A binder at this site on a tetratricopeptide repeat-domain-containing protein from Armillaria had to match a chemically mixed, largely helical surface. Aromatic and aliphatic side chains offered nonpolar contact, but they lay among hydroxyls, amides and carboxylates that are costly to strip of water unless given new partners.

Target sequence: MENIIINEQFRMAFYFNGDWQRAEYMQYKVLETYKDKFEKNHPKILDALSYLASIYWNQGRWKEAEELQLQVLELRNKVLGEEHPDTLTAMANLTCTYQNQGRWKEAEEVGTASLGIAEQSVRRRTS

Starting binder, a 72-residue minibinder: MDDELRALYEEARRLLEGGPDDRVARRYALVFLEAVEAVMAEGRLWDIPPLIAFGRFAIRRVRERQREARRR

In silico complex, binder last:
Amino acid sequence: MENIIINEQFRMAFYFNGDWQRAEYMQYKVLETYKDKFEKNHPKILDALSYLASIYWNQGRWKEAEELQLQVLELRNKVLGEEHPDTLTAMANLTCTYQNQGRWKEAEEVGTASLGIAEQSVRRRTS
Amino acid sequence: MDDELRALYEEARRLLEGGPDDRVARRYALVFLEAVEAVMAEGRLWDIPPLIAFGRFAIRRVRERQREARRR
């Protein structure tokens, strides 16, 4: 039985030292453990996917990062709503990935989606 | 907090406090500020590098839109 805390510590060390390949390997181990322990939409699963997307992003693997970032955004939007801070973080990350690909139209669409209606709805419900 | 991230965060706060009428500019600044606060509160350090890149873009877009609004 692997120690998830140790695997997370190695992942963090590799990530912040720029060893993206070893960080990726360790993150797959973390993700496997989380999938055994948590349901698909659990915040830990979504965070683990976002972590993997960040590893891809740092490697310039924009399409792989985009695929994971879309999953995270979609699921956070469904579970937490469009204006939840965690959903907004996913929007920012995906926007940046589109920008690095030169896909300015998609970046703007993500950043401005549901601007008026979503802001009204969230403020009414959370104020 | 990363020094650059802190500087971008403070600049975005200043831009929002200035009260831009442009809803798109407000949206970019708001998304950035909320994202930074969430990342720091939850310790999601892996979100920081792409968030810095987004912050640079967001502030640039806000400034561009403010300059456009001043032209007649």

All structures and binding effects described here were computed, not measured. The binder met the target through its second and third helices and the loop between them. Each candidate was built from the baseline, the best design up to that point, and compared with it.

The first candidate, Asp47Arg, replaced a third-helix residue that hydrogen-bonded to target Ser50 and Asn93 and lay against Thr89. Under this substitution, predicted binding was far worse, and the starting design was kept. No reliable binding geometry emerged. A long cationic side chain may have been hard to accommodate so near binder Arg44 and target Arg76.

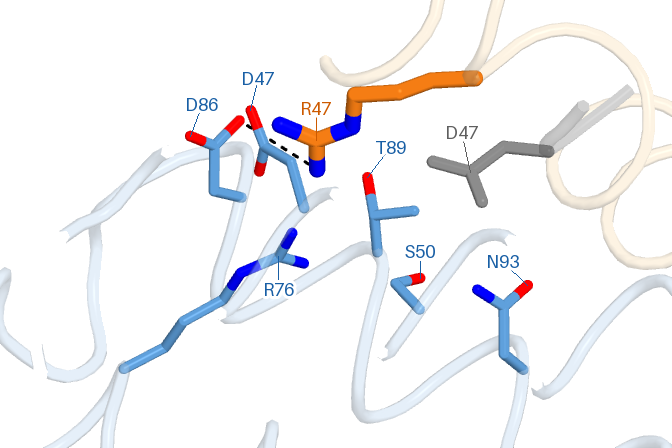
Asp47Arg near target Ser50, Thr89 and Asn93, with the old side chain gray, the new one orange and target residues blue. These views use one predicted model apiece and draw its polar contacts as dashes; the description keeps to bonds found in a majority of the models.

Ala38Tyr+Pro50Leu altered a second-helix contact with target Pro85 and a third-helix contact with target Trp57 and Asn93. In terms of predicted binding, the pair was a large step backward. Tyr38 hydrogen-bonded to target Asp86 and Leu50 reached target Ser54, while binder Arg44 lost its hydrogen bond to target Thr89. The added bulk may have disturbed the fit, but neither substitution could be singled out.

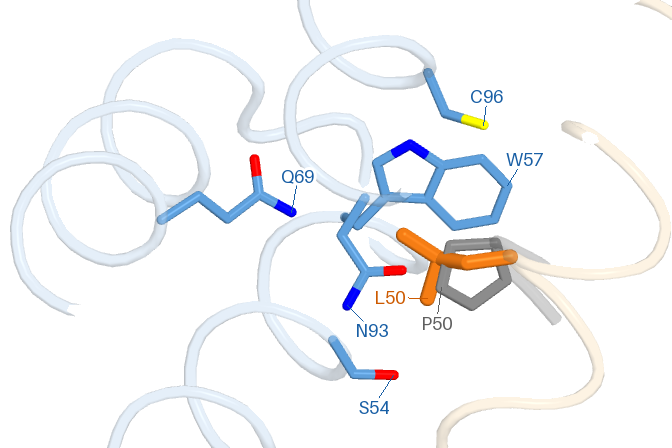
Pro50Leu with target Ser54, Trp57 and Asn93.

Arg44Gln changed the binder's loop arginine, which formed a salt bridge with target Asp86, hydrogen-bonded to Thr89 and sat near the like-charged Arg76. The substitution was predicted to leave the binder holding the target far less tightly. The complex could not be modelled with confidence, suggesting that the salt bridge outweighed any repulsion from Arg76.

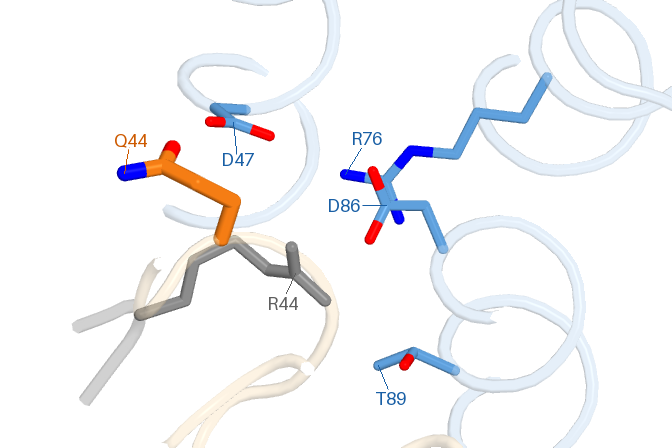
Arg44Gln, laid onto the earlier design's pose, near target Arg76, Asp86 and Thr89.

The Val31Ile+Pro50Gln candidate changed a second-helix valine resting on target Leu88 and the proline beside target Trp57 and Asn93. It was the stronger predicted binder and became the baseline. Ile31 extended to target Gly111, and Gln50 kept the proline's contacts while hydrogen-bonding to target Gln69. Fuller packing, the new polar contact or removal of a helical proline could each have helped.

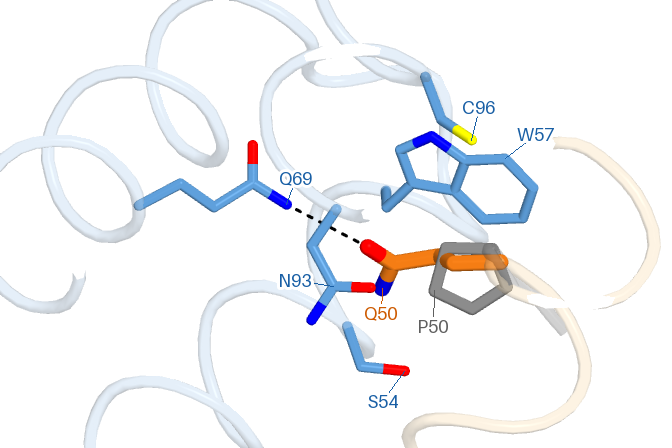
Pro50Gln with target Trp57, Gln69 and Asn93.

Phe54Asn replaced a third-helix ring that covered target Ala92, Thr95 and Cys96. Under this substitution, computed binding was much worse, with no dependable placement of the binder. A small polar amide probably could not cover this largely nonpolar patch as an aromatic ring did.

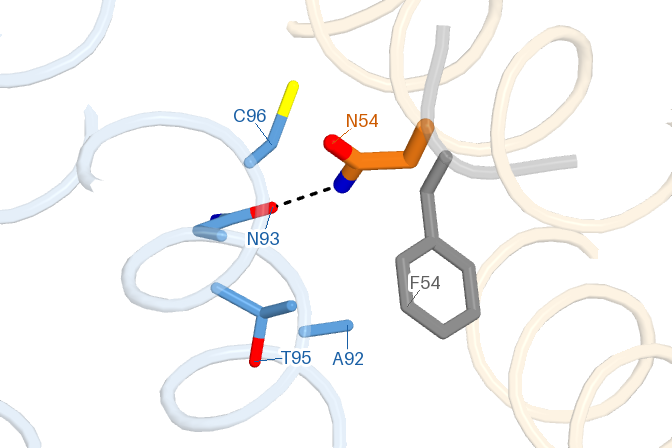
Phe54Asn with target Ala92, Thr95 and Cys96.

Arg27Gln altered a second-helix residue that paired with target Glu83, hydrogen-bonded to the Gly111 backbone and touched Leu115. For predicted binding, it was a major setback from the baseline. Gln27 kept the latter contacts and hydrogen-bonded to target Ser114, but the salt bridge disappeared, as did binder Val24's contact with target Thr112. Losing positive charge near an acidic loop may have contributed.

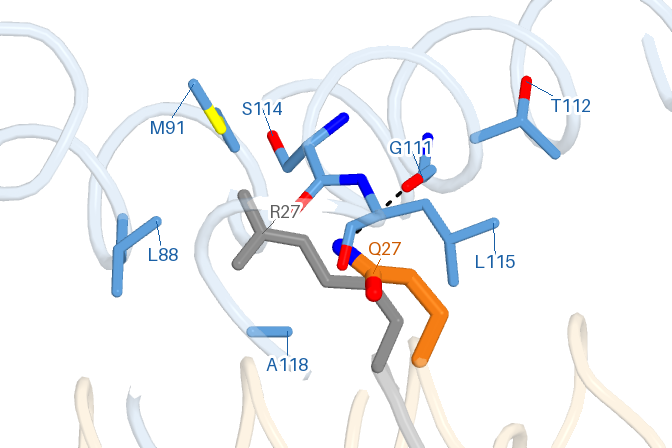
Arg27Gln with target Gly111, Ser114 and Leu115.

Ala35Gln+Pro49Phe enlarged a second-helix residue seated on target Thr89 and a third-helix residue that only grazed target Tyr15 and Trp57. The pair was expected to leave the binder attached far less tightly. No credible complex was obtained. Either larger side chain might have kept the surfaces from closing together.

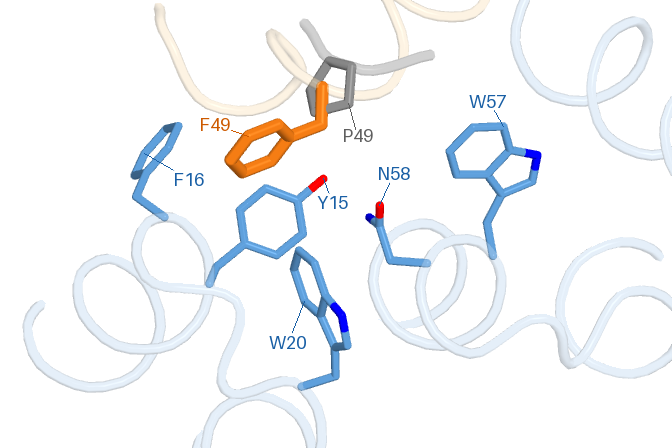
Pro49Phe near target Tyr15, Phe16 and Trp57.

The Arg44Met candidate returned to the loop arginine that paired with target Asp86. It was by far the weaker predicted binder, and its position on the target was uncertain. Methionine preserved much of arginine's length without its charge or hydrogen-bond donors, so reach alone appeared insufficient.

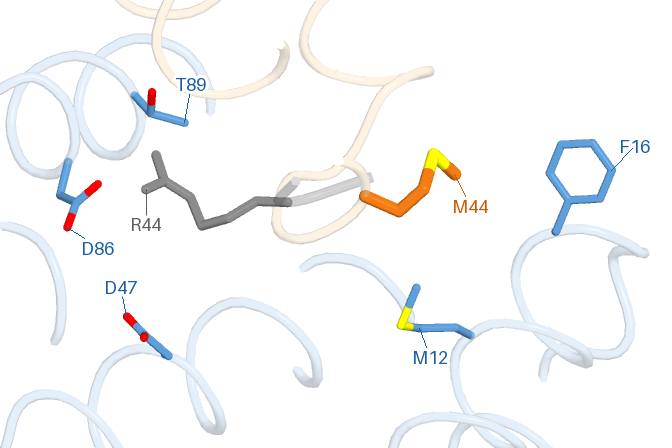
Arg44Met near target Asp47, Asp86 and Thr89.

Arg23Leu+Arg44Asp replaced a second-helix arginine lying against target Leu115 together with the same loop arginine. Under these substitutions, predicted binding was far worse, again without a trustworthy arrangement. An aspartate facing target Asp86 would be expected to turn attraction into repulsion, although the effect of Leu23 could not be separated.

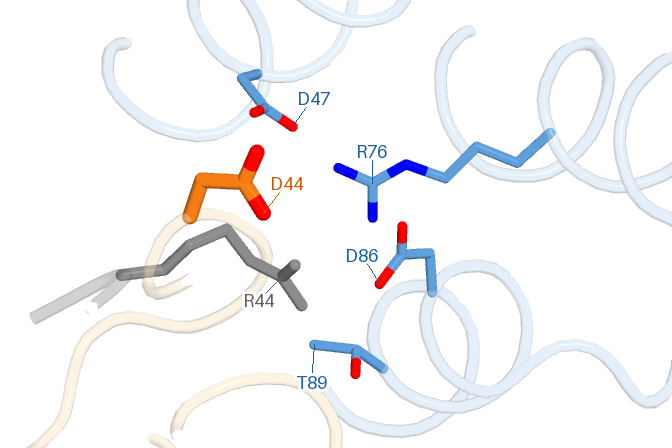
Arg44Asp, laid onto the earlier design's pose, near target Asp47, Arg76 and Asp86.

Arg27Glu+Leu45Phe changed the binder's partner for target Glu83 and a third-helix leucine touching target Phe16. In terms of computed binding, this was a step backward. Glu27 retained only its contact with target Leu115, whereas Phe45 spread across target Met12, Tyr15, Phe16 and Tyr51. The charge reversal was the likelier liability. The loss was smaller than with Gln27, perhaps offset by Phe45 or by a new salt bridge from binder Glu34 to target Arg125.

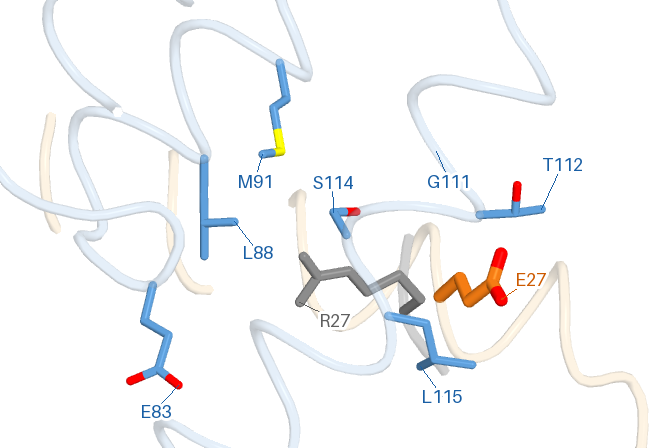
Arg27Glu with target Glu83, Gly111 and Leu115.

Ala53Gln lengthened a third-helix residue that made only marginal contact with target Trp57 and Cys96. It was predicted to leave the binder holding the target more tightly and was carried forward. Gln53 lay against target Cys96 and hydrogen-bonded to its backbone and to Gln99 and Asn100. The amide, both donor and acceptor, apparently satisfied polar groups beyond alanine's reach.

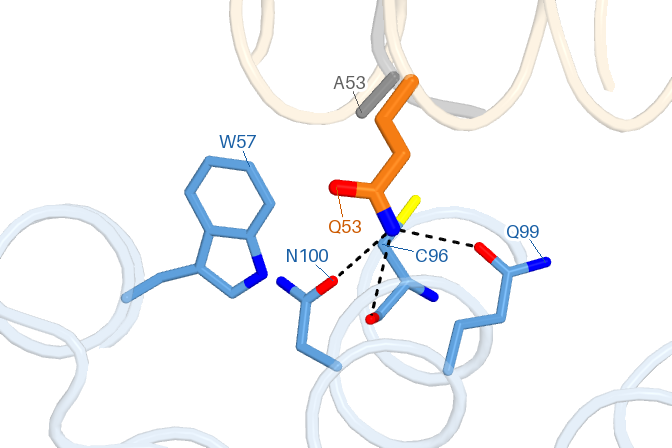
Ala53Gln with target Cys96, Gln99 and Asn100.

The Tyr28Arg+Glu34Arg candidate changed two second-helix residues. The tyrosine had touched target Thr112 and hydrogen-bonded to the Glu108 backbone, and the glutamate had rested on target Leu88. This was the stronger predicted binder and became the baseline. Arg28 kept the backbone bond and added a salt bridge with Glu108, while Arg34 stayed on Leu88. More positive charge plausibly suited this acidic surface, though the credit could not be divided.

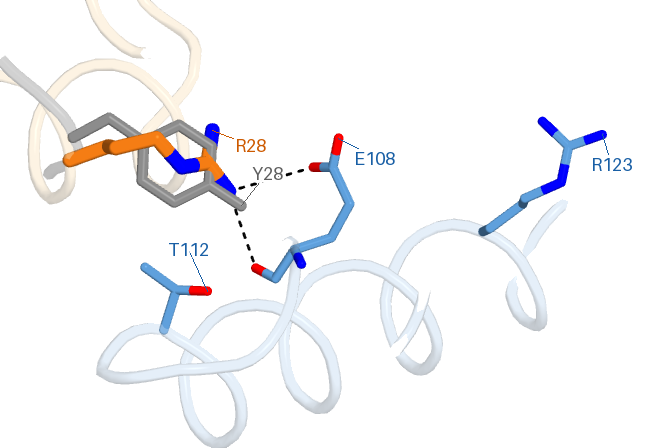
Tyr28Arg with target Glu108 and Thr112.

Trp46Phe+Asp47Leu altered neighbors in the third helix. The tryptophan had contacted target Tyr15, Tyr51 and Ser54, and the aspartate target Thr89 and Asn93. Under the pair, predicted binding was essentially unaffected, and the baseline stood. Phe46 covered the same residues but lost a backbone hydrogen bond involving Ser54, and Leu47 only skimmed the target. A smaller aromatic ring seemed adequate here.

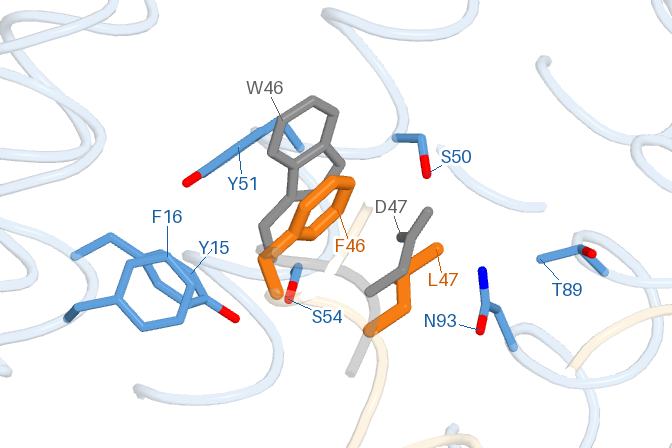
Trp46Phe+Asp47Leu with target Tyr15, Tyr51, Ser54, Thr89 and Asn93.

Pro49Asp+Arg61Asn replaced the proline at the edge of target Tyr15 and Trp57 and a third-helix arginine paired with target Glu108. For modelled binding, it was a large step backward. Asp49 met Trp57, Asn61 made no lasting contact, and binder Arg28 also lost its salt bridge to Glu108. Lost charge pairing or a carboxylate pressed against an aromatic ring could have been responsible.

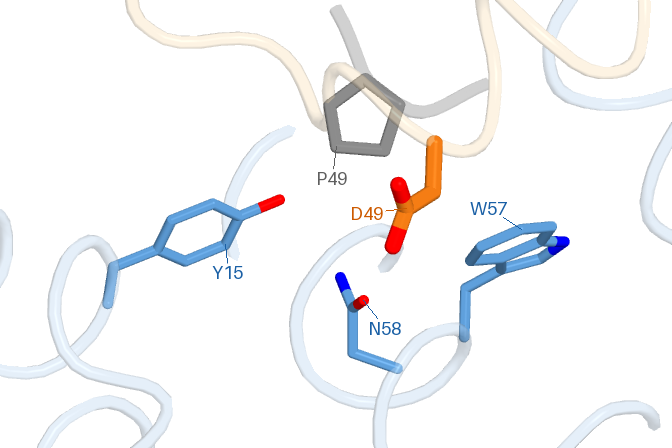
Pro49Asp with target Tyr15, Trp57 and Asn58.

Arg27Lys+Phe54Tyr changed the arginine that now paired with target Glu82 and Glu83, and the ring over target Ala92, Thr95 and Cys96. The binder was predicted to hold the target about as tightly, so neither substitution was kept. Tyr54 preserved the ring's contacts, and Lys27 lay on target Thr112 and Leu115 without salt bridges. Positive charge at position 27 may therefore have mattered more than any particular ion pair.

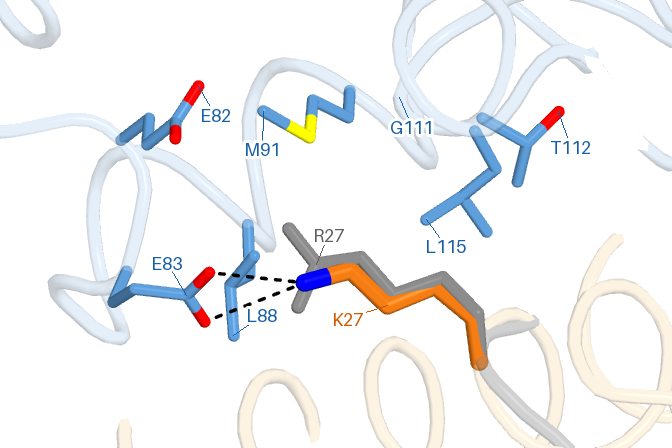
Arg27Lys with target Glu82, Glu83, Thr112 and Leu115.

The Asp47Leu candidate changed only the binder aspartate that touched target Thr89 and hydrogen-bonded to Asn93. It was predicted to be neither stronger nor weaker than the baseline. Leu47 made scant contact, while binder Arg44 gained a salt bridge with the target's own Asp47. The hydrogen bond appeared dispensable, so the earlier loss with Arg47 more likely reflected length or positive charge.

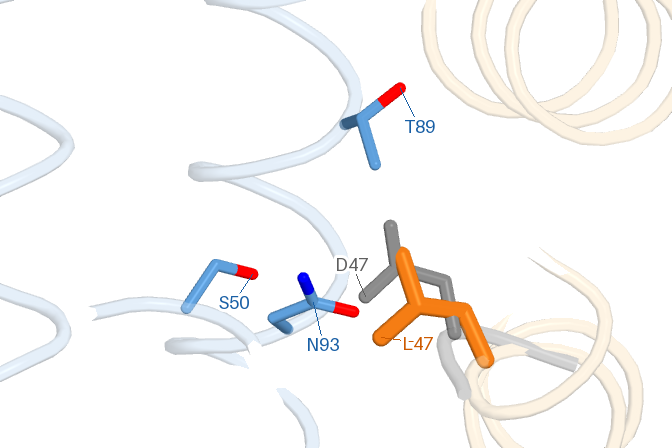
Asp47Leu with target Ser50, Thr89 and Asn93.

Leu45Trp+Asp47Leu combined that substitution with enlargement of the binder leucine on target Phe16. Under the pair, computed binding was about the same. Trp45 additionally reached target Met12 and Tyr15, while Leu47 again sat loosely. Since Leu47 alone was neutral, the larger ring seemed to fit without conferring a net benefit.

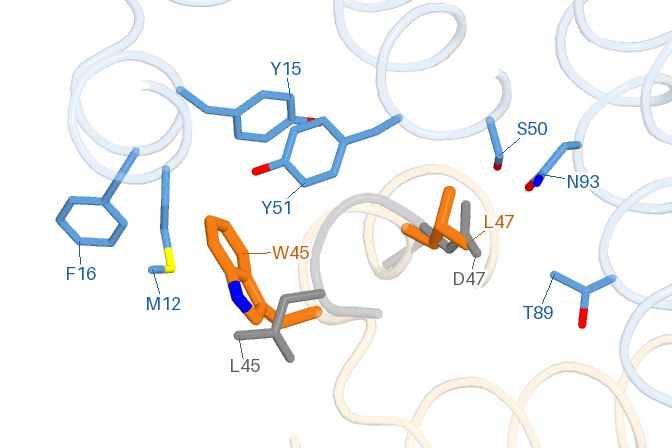
Leu45Trp+Asp47Leu with target Met12, Tyr15, Phe16, Thr89 and Asn93.

Gln50Leu replaced the binder amide that hydrogen-bonded to target Gln69 and lay against Trp57, Asn93 and Cys96. In terms of predicted binding, it was neither a gain nor a loss, and the baseline was retained. Leu50 kept the packing without the hydrogen bond, suggesting that filling the space mattered more. This also implicated Tyr38 in the loss under Ala38Tyr+Pro50Leu, although that baseline differed.

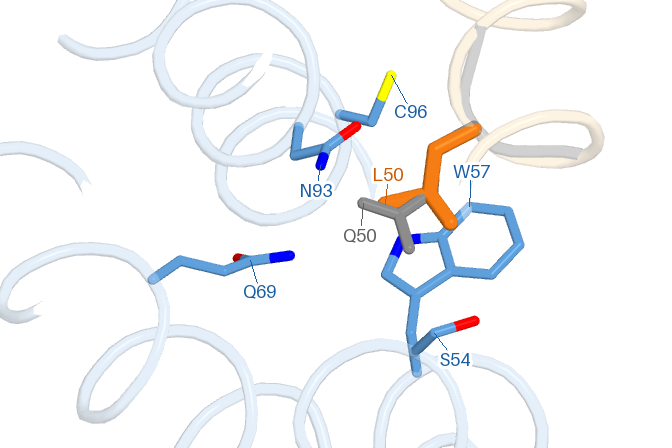
Gln50Leu with target Trp57, Gln69, Asn93 and Cys96.

The best design overall carried Tyr28Arg+Val31Ile+Glu34Arg+Pro50Gln+Ala53Gln. Its interface was modelled with confidence, and its predicted binding was far better than that of the starting design.

Final binder: MDDELRALYEEARRLLEGGPDDRVARRRALIFLRAVEAVMAEGRLWDIPQLIQFGRFAIRRVRERQREARRR

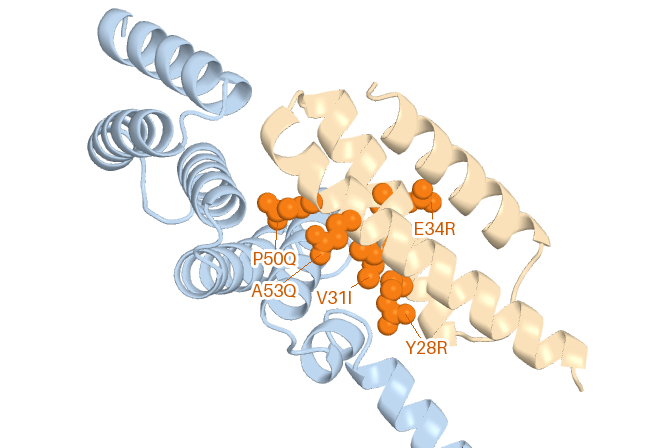
The whole final complex, with the target pale blue, the binder pale orange and side chains that differ from the start as orange spheres.

The predictions favored a binder that set positive charges against the target's carboxylates and covered the nonpolar surface between them. Binder Arg44, facing target Asp86, accepted none of the replacements tried. Position 27 favored arginine or lysine near target Glu82 and Glu83, and arginines at 28 and 61 paired with target Glu108, though these two were changed only alongside other substitutions. Position 54 favored an aromatic ring over target Ala92, Thr95 and Cys96, and position 53 a glutamine reaching target Gln99 and Asn100. Binder Ile31 and Arg34 covered target Leu88, and position 50 took glutamine or leucine against target Trp57. Large hydrophobic residues at 45 and an aromatic at 46 suited the area around target Tyr15 and Phe16, with no clear reward for extra size.

The predictions disfavored removing the positive charge at binder position 27 or 44, placing arginine at 47, and putting a small polar residue at 54. Less certainly, because the evidence came from paired substitutions, they argued against enlarging binder Ala35 or Ala38, replacing Pro49 with a bulky or acidic residue, and giving up Arg61.